A binder to this site on an aminomethyltransferase folate-binding domain-containing protein from Pseudomonadota faces a mixed chemical problem. Hydrophobic side chains lie among arginines and glutamates, across helices and loops, so nonpolar surface has to be covered without leaving nearby charges buried and unpaired. All structures and outcomes here were predicted by a model, and none was tested experimentally.

Target sequence: MTQTLSERAVIALTGPEAKSFLQGLVTNDVTKVAPDHPAYAALLTPQGKILFDFLVFASDDGLFLDCRKSVREALIKRLSMYKLRAQVEISPRDDLAVVLEGAADPRHPGLPPRGIAAITGTPADEAYLARRLELGIPEGDDFGSGALFALDAGFDELHGVAFDKGCYIGQELTARMKHRGTDRKRLLLATALEGALSQNTPVTSGDMALGDIISVYGAKGFALIRLDRLAEAKEPLVAAGLAVILTKQDWLV

Starting nanobody: QVQLQESGGGLVQAGGSLRLSCAASGSNYSFIIMGWYRQAPGKEREFVATILKDGDTDYADSVKGRFTISRDNAKNTVYLQMNSLKPEDTAVYYCAVYAVPEDDPTGFTQYWGQGTQVTVSS

Backbone model:
């Protein structure tokens, strides 16, 4: 049985300017998208913080965006505001599902294959989440909304940024961060030794705050952490009274 | 060709106020995002505030509650009302816009003004 991600949704961008329209907005090069070569990308705020992340697939007459279902309406609204006179139609595709077969996921080889199909399948959302957390791969809510800079969230290592393309929204800061190599903050995997993590709580070592829990999945979550403070930490790590382990994912540089 | 005309900079005492203006002009352009950046001596240019064509705003944490960005879409003019000014706000303030030509509706490009000096004395 084909496995689907029921928490994902599809947007179609159709028309002769679909690729060039999206190319001017997002972090990655969508001109190279082909049936066996999807791209990972984000739409950023003008200051360079992640608003929406998504996978970009080729379609017969443009592109498909594979995005989190809960934000599809907001993403369509934002893209529509940028559309102006571009010859592109932006529409939800409830007849299409995100499936765990097709092309290699561009973010990490440990993730299952990914595709878009007009089928009903078996939801695999729990197994997919478990695999993402095992690999420490953030997506969607793990970035907040307009909260994290793309490179702090690992977008370079996840292959979500092209540094050799033309203009896009938020490029100036993203390019400067890459050029200087500054990595004072990183989005790390957090694990509570017992109990469940709580969103938006500080991670501390004694009196020193290291950062905050951004998203939670029971005992696991993602935390935006100051690496200089983590290196200086001398006390056990705590969030909301729970002992916490921070893991720098093996795919982070 | 997009032209940005900034005005409103100057010298002010700490605690005072200034209002910056930037008029954007260019035949057959739409100005989607307008905003302000600043650069203090010896520092990199930093984000201050942006406003989208629909009025949605964003601010740097260091200016929230003190600065207000607004725009007049009919005049293609963006404003920055700066209240409770501090010596740390001393910088050259640059207008920046993201604009699209009507004859190339995917030709999204950022343009910068020449800057206007704001000096806040203690």
């Amino acid at each position: 049985m084909t496995q689907t991600l029921s928490e994902r949704a599809v947007i179609a961008l159709t028309g002769p300017e679909a690729k060039s329209f999206l190319q001017g907005l997002v972090t990655n090069d969508v001109t190279k998208v082909a049936p066996d070569h999807p791209a990972y990308a984000a739409l950023l705020t003008p200051q360079g913080k992640i608003l929406f992340d998504f996978l970009v697939f080729a379609s017969d007459d443009g592109l498909f965006l594979d995005c989190r279902k809960s934000v599809r309406e907001a993403l369509i609204k934002r893209l529509s505001m940028y559309k102006l006179r571009a010859q592109v139609e932006i529409s939800p595709r409830d007849d299409l599902a995100v499936v765990l077969e097709g092309a290699a996921d561009p973010r990490h080889p440990g993730l299952p294959p990914r595709g878009i199909a007009a089928i009903t399948g078996t939801p695999a959302d729990e197994a997919y989440l478990a695999r993402r957390l095992e690999l420490g791969i953030p997506e969607g809510d793990d970035f907040g909304s307009g909260a994290l800079f793309a490179l702090d969230a690992g977008f370079d290592e996840l292959h979500g940024v092209a540094f050799d393309k033309g203009c896009y929204i938020g490029q100036e800061l993203t390019a400067r961060m890459k050029h200087r190599g500054t990595d004072r903050k990183r989005l790390l995997l957090a694990t509570a030794l017992e109990g469940a993590l709580s969103q938006n709580t500080p991670v501390t070592s004694g009196d020193m705050a290291l950062g905050d829990i951004i998203s939670v999945y029971g005992a696991k979550g993602f935390a935006l952490i100051r690496l200089d403070r983590l290196a200086e930490a001398k006390e056990p790590l705590v969030a909301a009274g729970l002992a916490v382990i921070l893991t720098k994912q093996d795919w982070l540089v | 060709q997009v032209q940005l005309q900034e005005s409103g900079g100057g010298l002010v005492q700490a605690g005072g106020s200034l209002r910056l203006s930037c008029a954007a002009s260019g035949s057959n352009y739409s100005f989607i995002i307008m905003g302000w950046y600043r650069q203090a001596p010896g520092k990199e240019r930093e984000f201050v505030a942006t406003i989208l064509k629909d009025g949605d705003t964003d601010y740097a944490d260091s200016v929230k509650g003190r600065f207000t960005i607004s725009r007049d879409n009919a005049k293609n003019t963006v404003y920055l009302q700066m209240n409770s000014l501090k010596p740390e706000d001393t910088a050259v303030y640059y207008c920046a816009v993201y604009a699209v030509p009507e004859d190339d509706p995917t030709g999204f490009t950022q343009y910068w003004g020449q800057g206007t000096q704001v000096t806040v004395s203690s």

Residues are numbered sequentially along each chain, not by an antibody scheme. Each round mutated the current lead, initially the starting nanobody, and was compared with it.

## Round 1: positions 33 and 52

The nanobody received methionine in place of Ile33 in CDR1 and tyrosine in place of Leu52 in CDR2. Ile33 had rested against target Pro46, Tyr82 and Ile169, and Leu52 against Met81. The variant was predicted to bind far worse. No reliable pose emerged; a flexible chain and a bulky ring may have fitted poorly where branched side chains had sat.

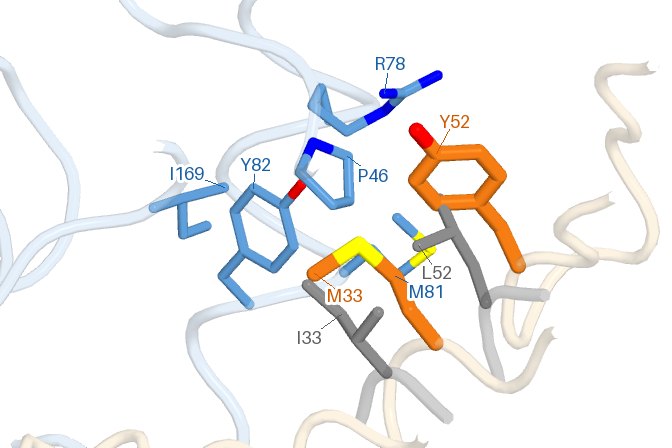
Methionine at 33 and tyrosine at 52 near target Pro46, Met81, Tyr82 and Ile169, with old side chains gray, new ones orange and target residues blue. Throughout, dashed lines are the polar contacts of just the one model drawn; only those that persist from model to model count as bonds in the text.

## Round 2: positions 50 and 106

Arginine went in place of Thr50, which touched target Pro46, and isoleucine in place of CDR3 Thr106, which touched Glu17, Ser20 and Phe21. The predicted effect was strongly negative, and the complex was left uncertain. Extra bulk at 50 or the missing hydroxyl at 106 could have been responsible.

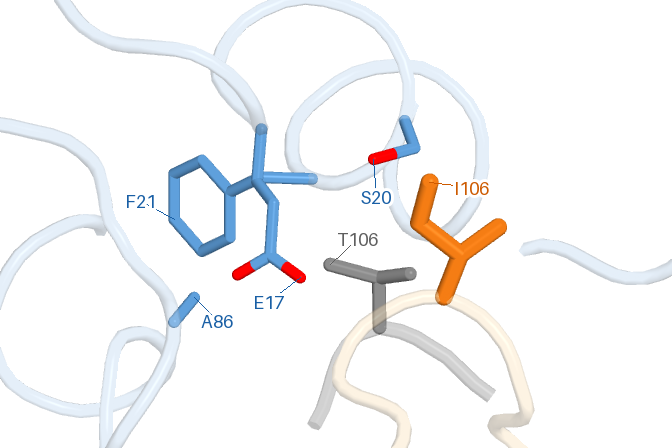
Isoleucine at 106, overlaid on the earlier pose, near target Glu17, Ser20 and Phe21.

## Round 3: positions 52 and 54

CDR2 took isoleucine in place of Leu52 and arginine in place of Asp54. Leu52 had packed against target Met81, which Asp54 only grazed. This pair underperformed badly in silico, with no dependable pose. Altered branching may have spoiled the fit, or the target's nearby Lys77 and Arg78 may have repelled the arginine.

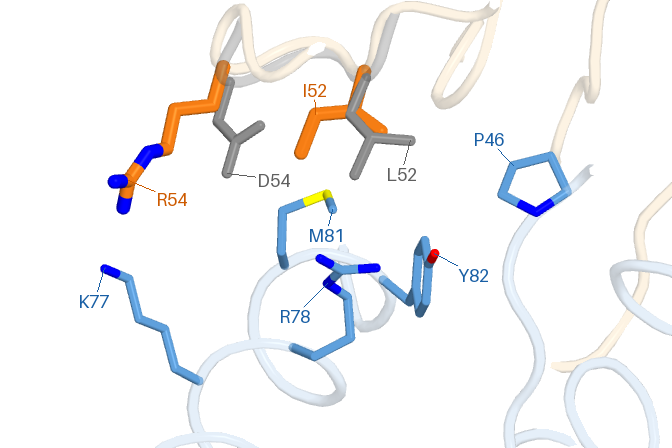
Isoleucine at 52 and arginine at 54, overlaid on the earlier pose, near target Lys77, Arg78 and Met81.

## Round 4: positions 50 and 52

With alanine in place of Thr50 and proline in place of Leu52, the residues facing target Pro46 and Met81 both changed. The result was far inferior by the score and could not be placed confidently. Both substitutions probably reduced packing, and proline may have distorted CDR2.

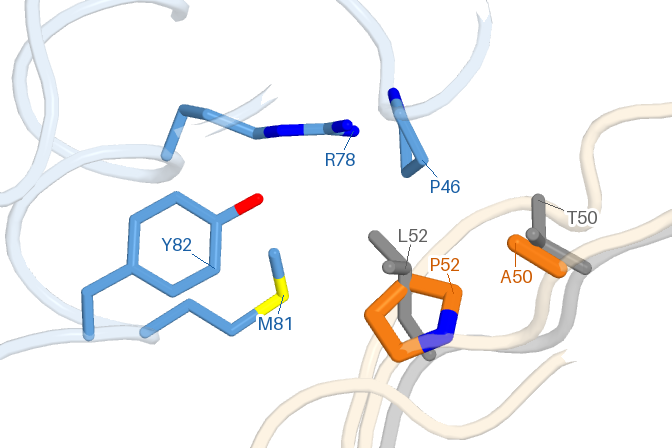
Alanine at 50 and proline at 52 near target Pro46, Met81 and Tyr82.

## Round 5: positions 106 and 108

CDR3 received methionine in place of Thr106, the neighbor of target Glu17, Ser20 and Phe21, and glycine in place of Phe108, which lay on Leu25. The pair was predicted to be very harmful. No trustworthy pose resulted, plausibly because glycine removed a hydrophobic contact or methionine could not mimic the compact, polar threonine.

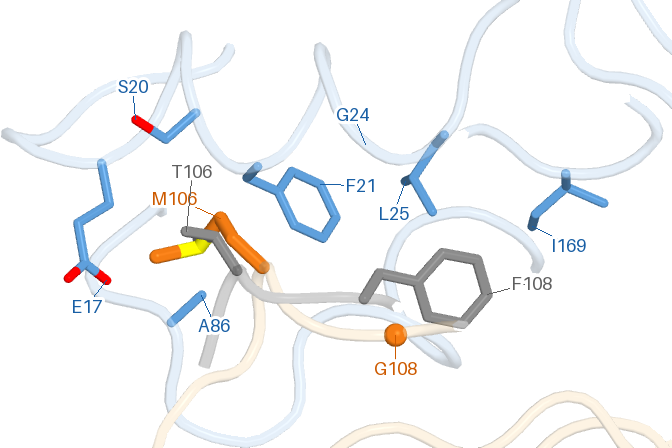
Methionine at 106 and glycine at 108 near target Glu17, Ser20, Phe21 and Leu25.

## Round 6: positions 58 and 102

The mutations were glutamate in place of Asp58 in CDR2 and arginine in place of Glu102 in CDR3. Asp58 had hardly reached target Thr45 and Gln47, and Glu102 only brushed Arg85. The variant outperformed the start in silico and became the current lead.

Glu58 packed against both neighbors and hydrogen-bonded to Thr45 and the Gln47 backbone, suggesting that an extra methylene brought its carboxylate within reach. Arg102 lay against target Arg85 despite their like charges, while framework Glu44 stopped packing on target Arg180. Glu58 offered the clearer explanation, but neither mutation was tested alone.

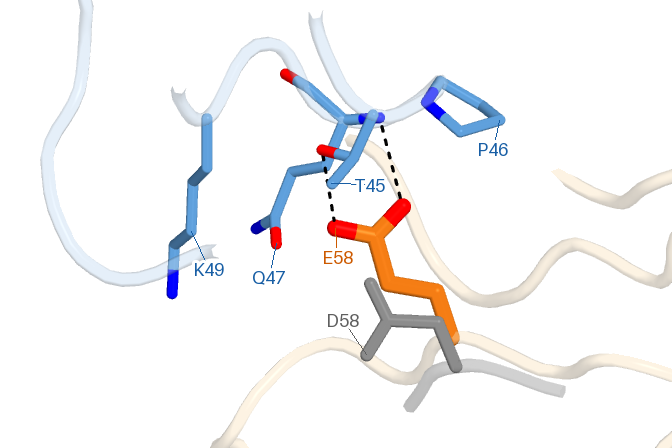
Glutamate at 58 near target Thr45, Pro46, Gln47 and Lys49.

## Round 7: positions 32 and 105

Tyrosine was put in place of Ile32, which contacted target Tyr82 and Leu84, and glutamate in place of Pro105, which contacted Arg85 and Ala86. Predicted binding was much worse, and the pose was unresolved. Any attraction to Arg85 may have been outweighed by a looser CDR3 or the changed shape at 32.

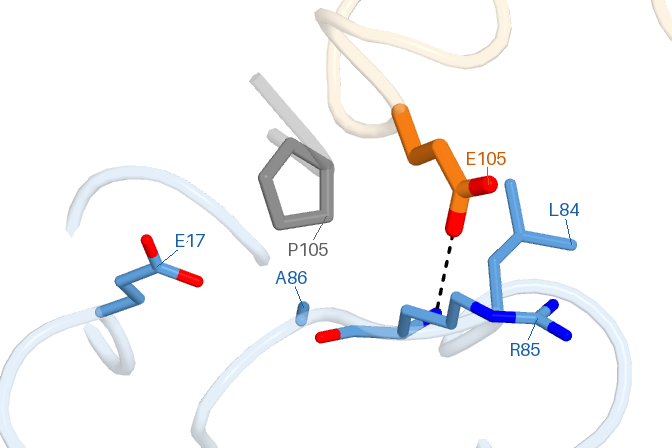
Glutamate at 105 near target Glu17, Leu84, Arg85 and Ala86.

## Round 8: positions 100 and 106

This round tried leucine in place of Val100, which touched target Leu84, and serine in place of Thr106. In the current lead, Thr106 hydrogen-bonded to target Ser20 besides packing on it, Glu17 and Phe21. The predicted effect was heavily negative.

Leu100 still met Leu84, but Ser106 retained only packing on Ser20. Framework Glu44 and Arg45 also lost their interactions with target Arg176. Threonine's methyl group may have helped seat its hydroxyl, although the leucine could also have shifted the binder.

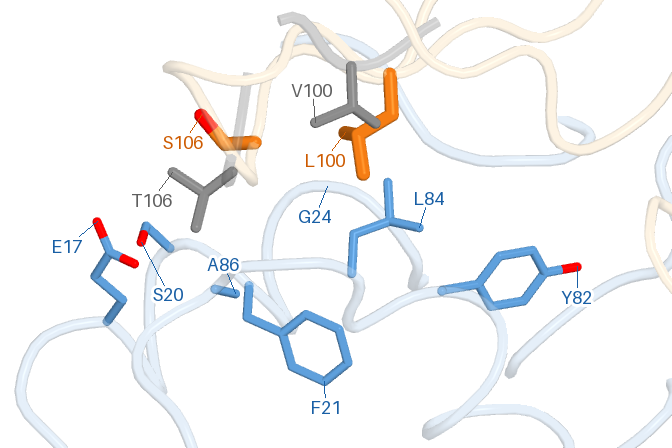
Leucine at 100 and serine at 106 near target Glu17, Ser20, Phe21 and Leu84.

## Round 9: positions 56 and 58

Methionine in place of Asp56 and valine in place of Glu58 removed two CDR2 acids. Asp56 had formed a salt bridge with target Arg78, and Glu58 hydrogen bonds with Thr45 and Gln47. By the score, the variant was greatly inferior. It had no convincing pose, probably because nonpolar side chains could replace neither interaction.

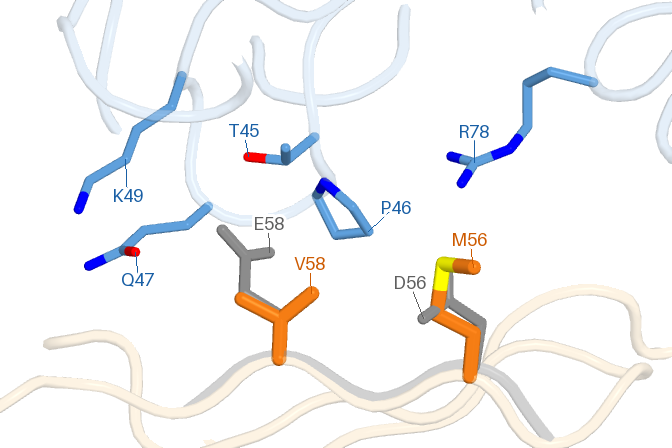
Methionine at 56 and valine at 58, overlaid on the earlier pose, near target Thr45, Gln47 and Arg78.

## Round 10: positions 58 and 106

Tyrosine stood in place of Glu58, the partner of target Thr45 and Gln47, and serine in place of Thr106, the partner of Ser20. The combination underperformed by a wide margin in silico and gave no settled pose. Both newcomers could form hydrogen bonds, so geometry or the lost charge may have mattered.

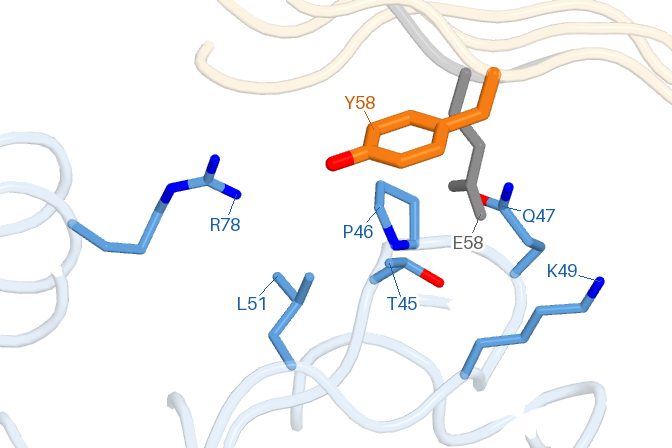
Tyrosine at 58 near target Thr45, Pro46, Gln47 and Lys49.

## Round 11: positions 30 and 53

Aspartate was introduced in place of CDR1 Ser30, which skimmed target Leu84, and leucine in place of CDR2 Lys53, which had no stable contact. Together they were predicted to be helpful and were carried forward.

Asp30 packed on Leu84 and formed a salt bridge with target Arg85. Leu53 lightly touched Met81 and Leu84, while the nanobody's Val100 lost its packing on Leu84. The new ion pair and the removal of a lysine could both have suited this arginine-rich surface.

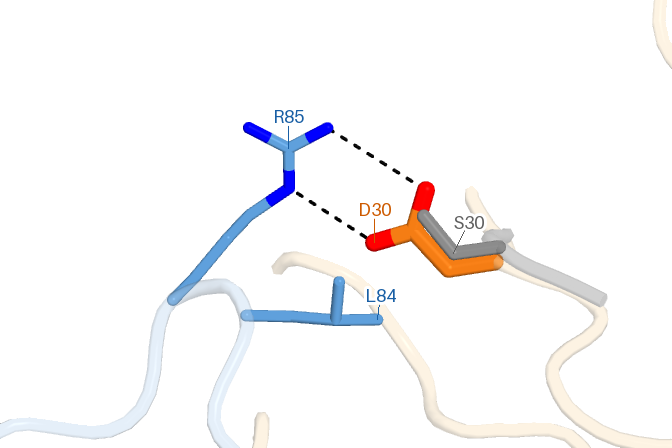
Aspartate at 30 near target Leu84 and Arg85.

## Round 12: positions 101 and 108

CDR3 took serine in place of Pro101, which made no lasting contact, and leucine in place of Phe108, which rested on target Leu25. The variant was superior by the score and became the current lead.

Ser101 also stayed clear of the target, while Leu108 packed on Ile169 instead of Leu25. A smaller hydrophobic side chain may have fitted better, or losing the proline may have relaxed the loop.

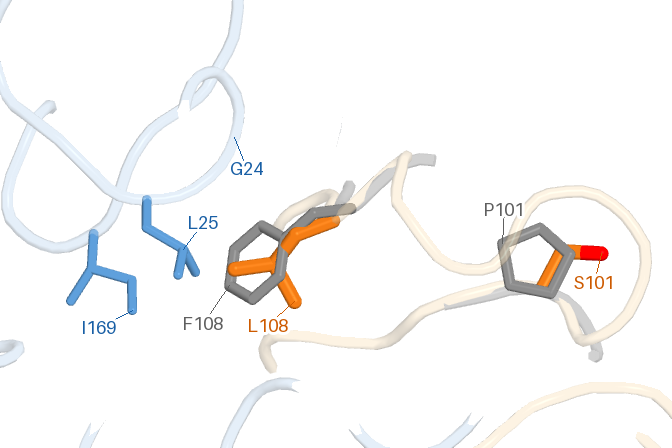
Serine at 101 and leucine at 108, with target Gly24, Leu25 and Ile169.

## Round 13: positions 30 and 50

Arginine went in place of Asp30, which engaged target Leu84 and Arg85, and leucine in place of Thr50, beside Pro46. This design was predicted to bind much worse.

Arg30 kept Leu84 and hydrogen-bonded to the target's Met81 and Lys83 backbones, but the salt bridge was gone. Leu50 still touched Pro46. Nanobody Ile32 and Leu53 gained packing on Met81, and Asp54 paired with Lys77, while Ile32 lost Leu84, Ile33 lost Ile169 and Arg45 lost its bridge to Glu172. Charge reversal or added bulk apparently shifted the interface.

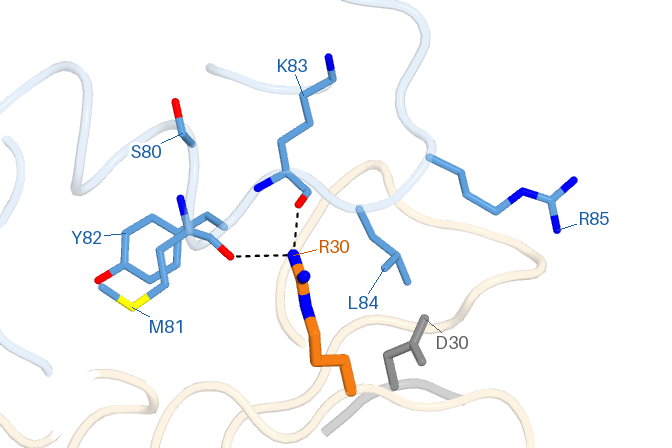
Arginine at 30 near target Met81, Lys83, Leu84 and Arg85.

## Round 14: positions 32 and 54

The nanobody received tyrosine in place of both Ile32, which lay against target Tyr82 and Leu84, and Asp54, which by now packed on Met81. The pair was predicted to be severely harmful. Without a credible pose, poor accommodation of the rings remained only a guess.

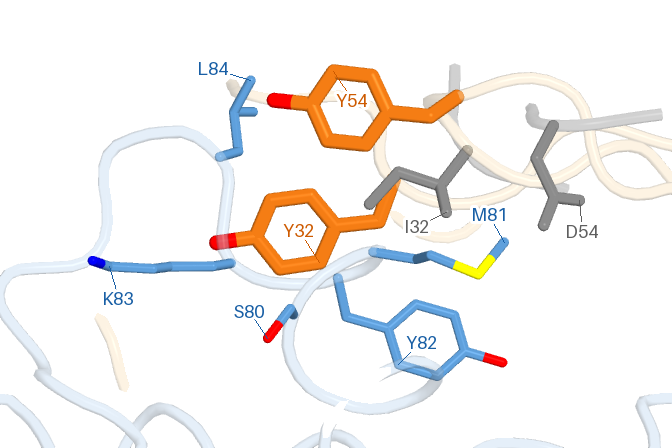
Tyrosines at 32 and 54 near target Met81, Tyr82 and Leu84.

## Round 15: positions 32 and 108

Here the mutations were glycine in place of Ile32, the contact for target Tyr82 and Leu84, and tyrosine in place of Leu108, the contact for Ile169. The predicted effect was negative.

Tyr108 packed on target Leu25 and Tyr82 and hydrogen-bonded to the latter's backbone, but Gly32 held no contact. Nanobody Asp30 lost Leu84, Asp56 its bridge to Arg78, and Glu58 its hydrogen bond to Thr45. The ring's gains evidently did not offset these losses.

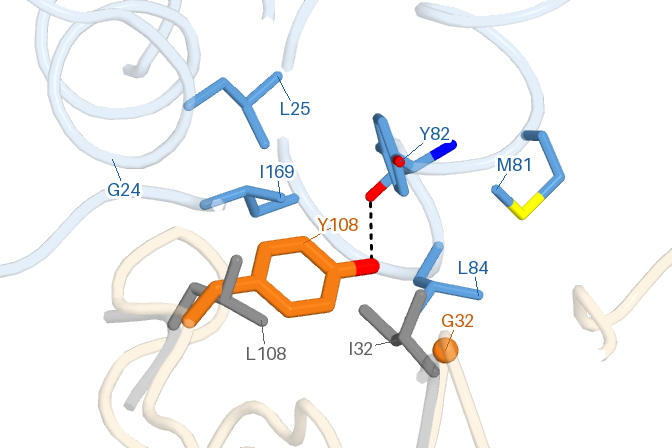
Glycine at 32 and tyrosine at 108 near target Leu25, Tyr82, Leu84 and Ile169.

## Round 16: positions 32 and 56

Tyrosine in place of Ile32, beside target Tyr82 and Leu84, was paired with glutamine in place of Asp56, the partner of Arg78. In silico, the variant underperformed sharply.

Tyr32 retained both contacts, but Gln56 only grazed Arg78 and Met81. Nanobody Tyr37 gained a hydrogen bond to the target's Pro46 backbone, while Glu58 lost its hydrogen bonds and its packing on Gln47. Neutralizing position 56 may have loosened CDR2, though Tyr32 had accompanied large losses before.

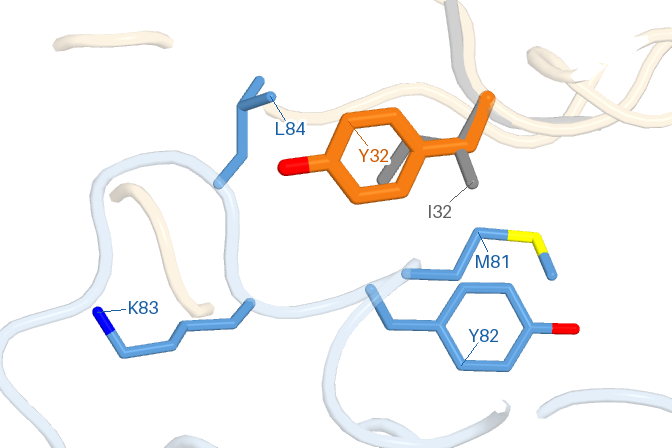
Tyrosine at 32 near target Met81, Tyr82, Lys83 and Leu84.

## The resulting design and the target's preferences

The best design came from round 12 and carried Asp30, Leu53, Glu58, Ser101, Arg102 and Leu108. It was far superior to the start by the score, with a confidently predicted interface.

Final nanobody: QVQLQESGGGLVQAGGSLRLSCAASGSNYDFIIMGWYRQAPGKEREFVATILLDGDTEYADSVKGRFTISRDNAKNTVYLQMNSLKPEDTAVYYCAVYAVSRDDPTGLTQYWGQGTQVTVSS

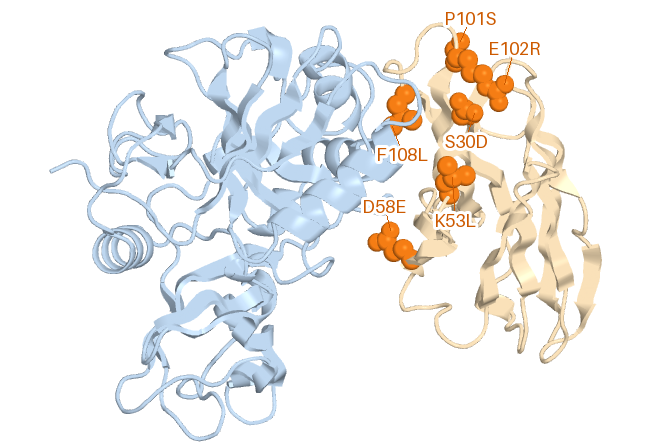
The final complex, with the target pale blue, the binder pale orange and side chains that differ from the start as orange spheres.

Because mutations came in pairs, single-position preferences remained inferences. The predictions favored aliphatic packing in the middle of the site: nanobody Ile32 on target Tyr82 and Leu84, Ile33 on Pro46, Tyr82 and Ile169, Leu52 on Arg78 and Met81, and Leu108 on Ile169. They also favored compact residues, with Thr50 against Pro46, Pro105 against Arg85 and Ala86, and Thr106 hydrogen-bonded to Ser20.

Around these, the predictions favored acids: nanobody Asp30 for target Arg85, Asp56 for Arg78, and Glu58 for Thr45 and Gln47. Untested positions also contributed contacts, including Glu44 with target Arg176 and Arg180, Arg45 and Trp112 with Glu172, Phe47 with Gln47, and Tyr98 with Ile169 and Gly170.

The predictions weighed against removing those acids, putting tyrosine at 32, 52 or 54, stripping 32 or 108 to glycine, or replacing either threonine, and new contacts were no benefit when established ones were lost alongside them.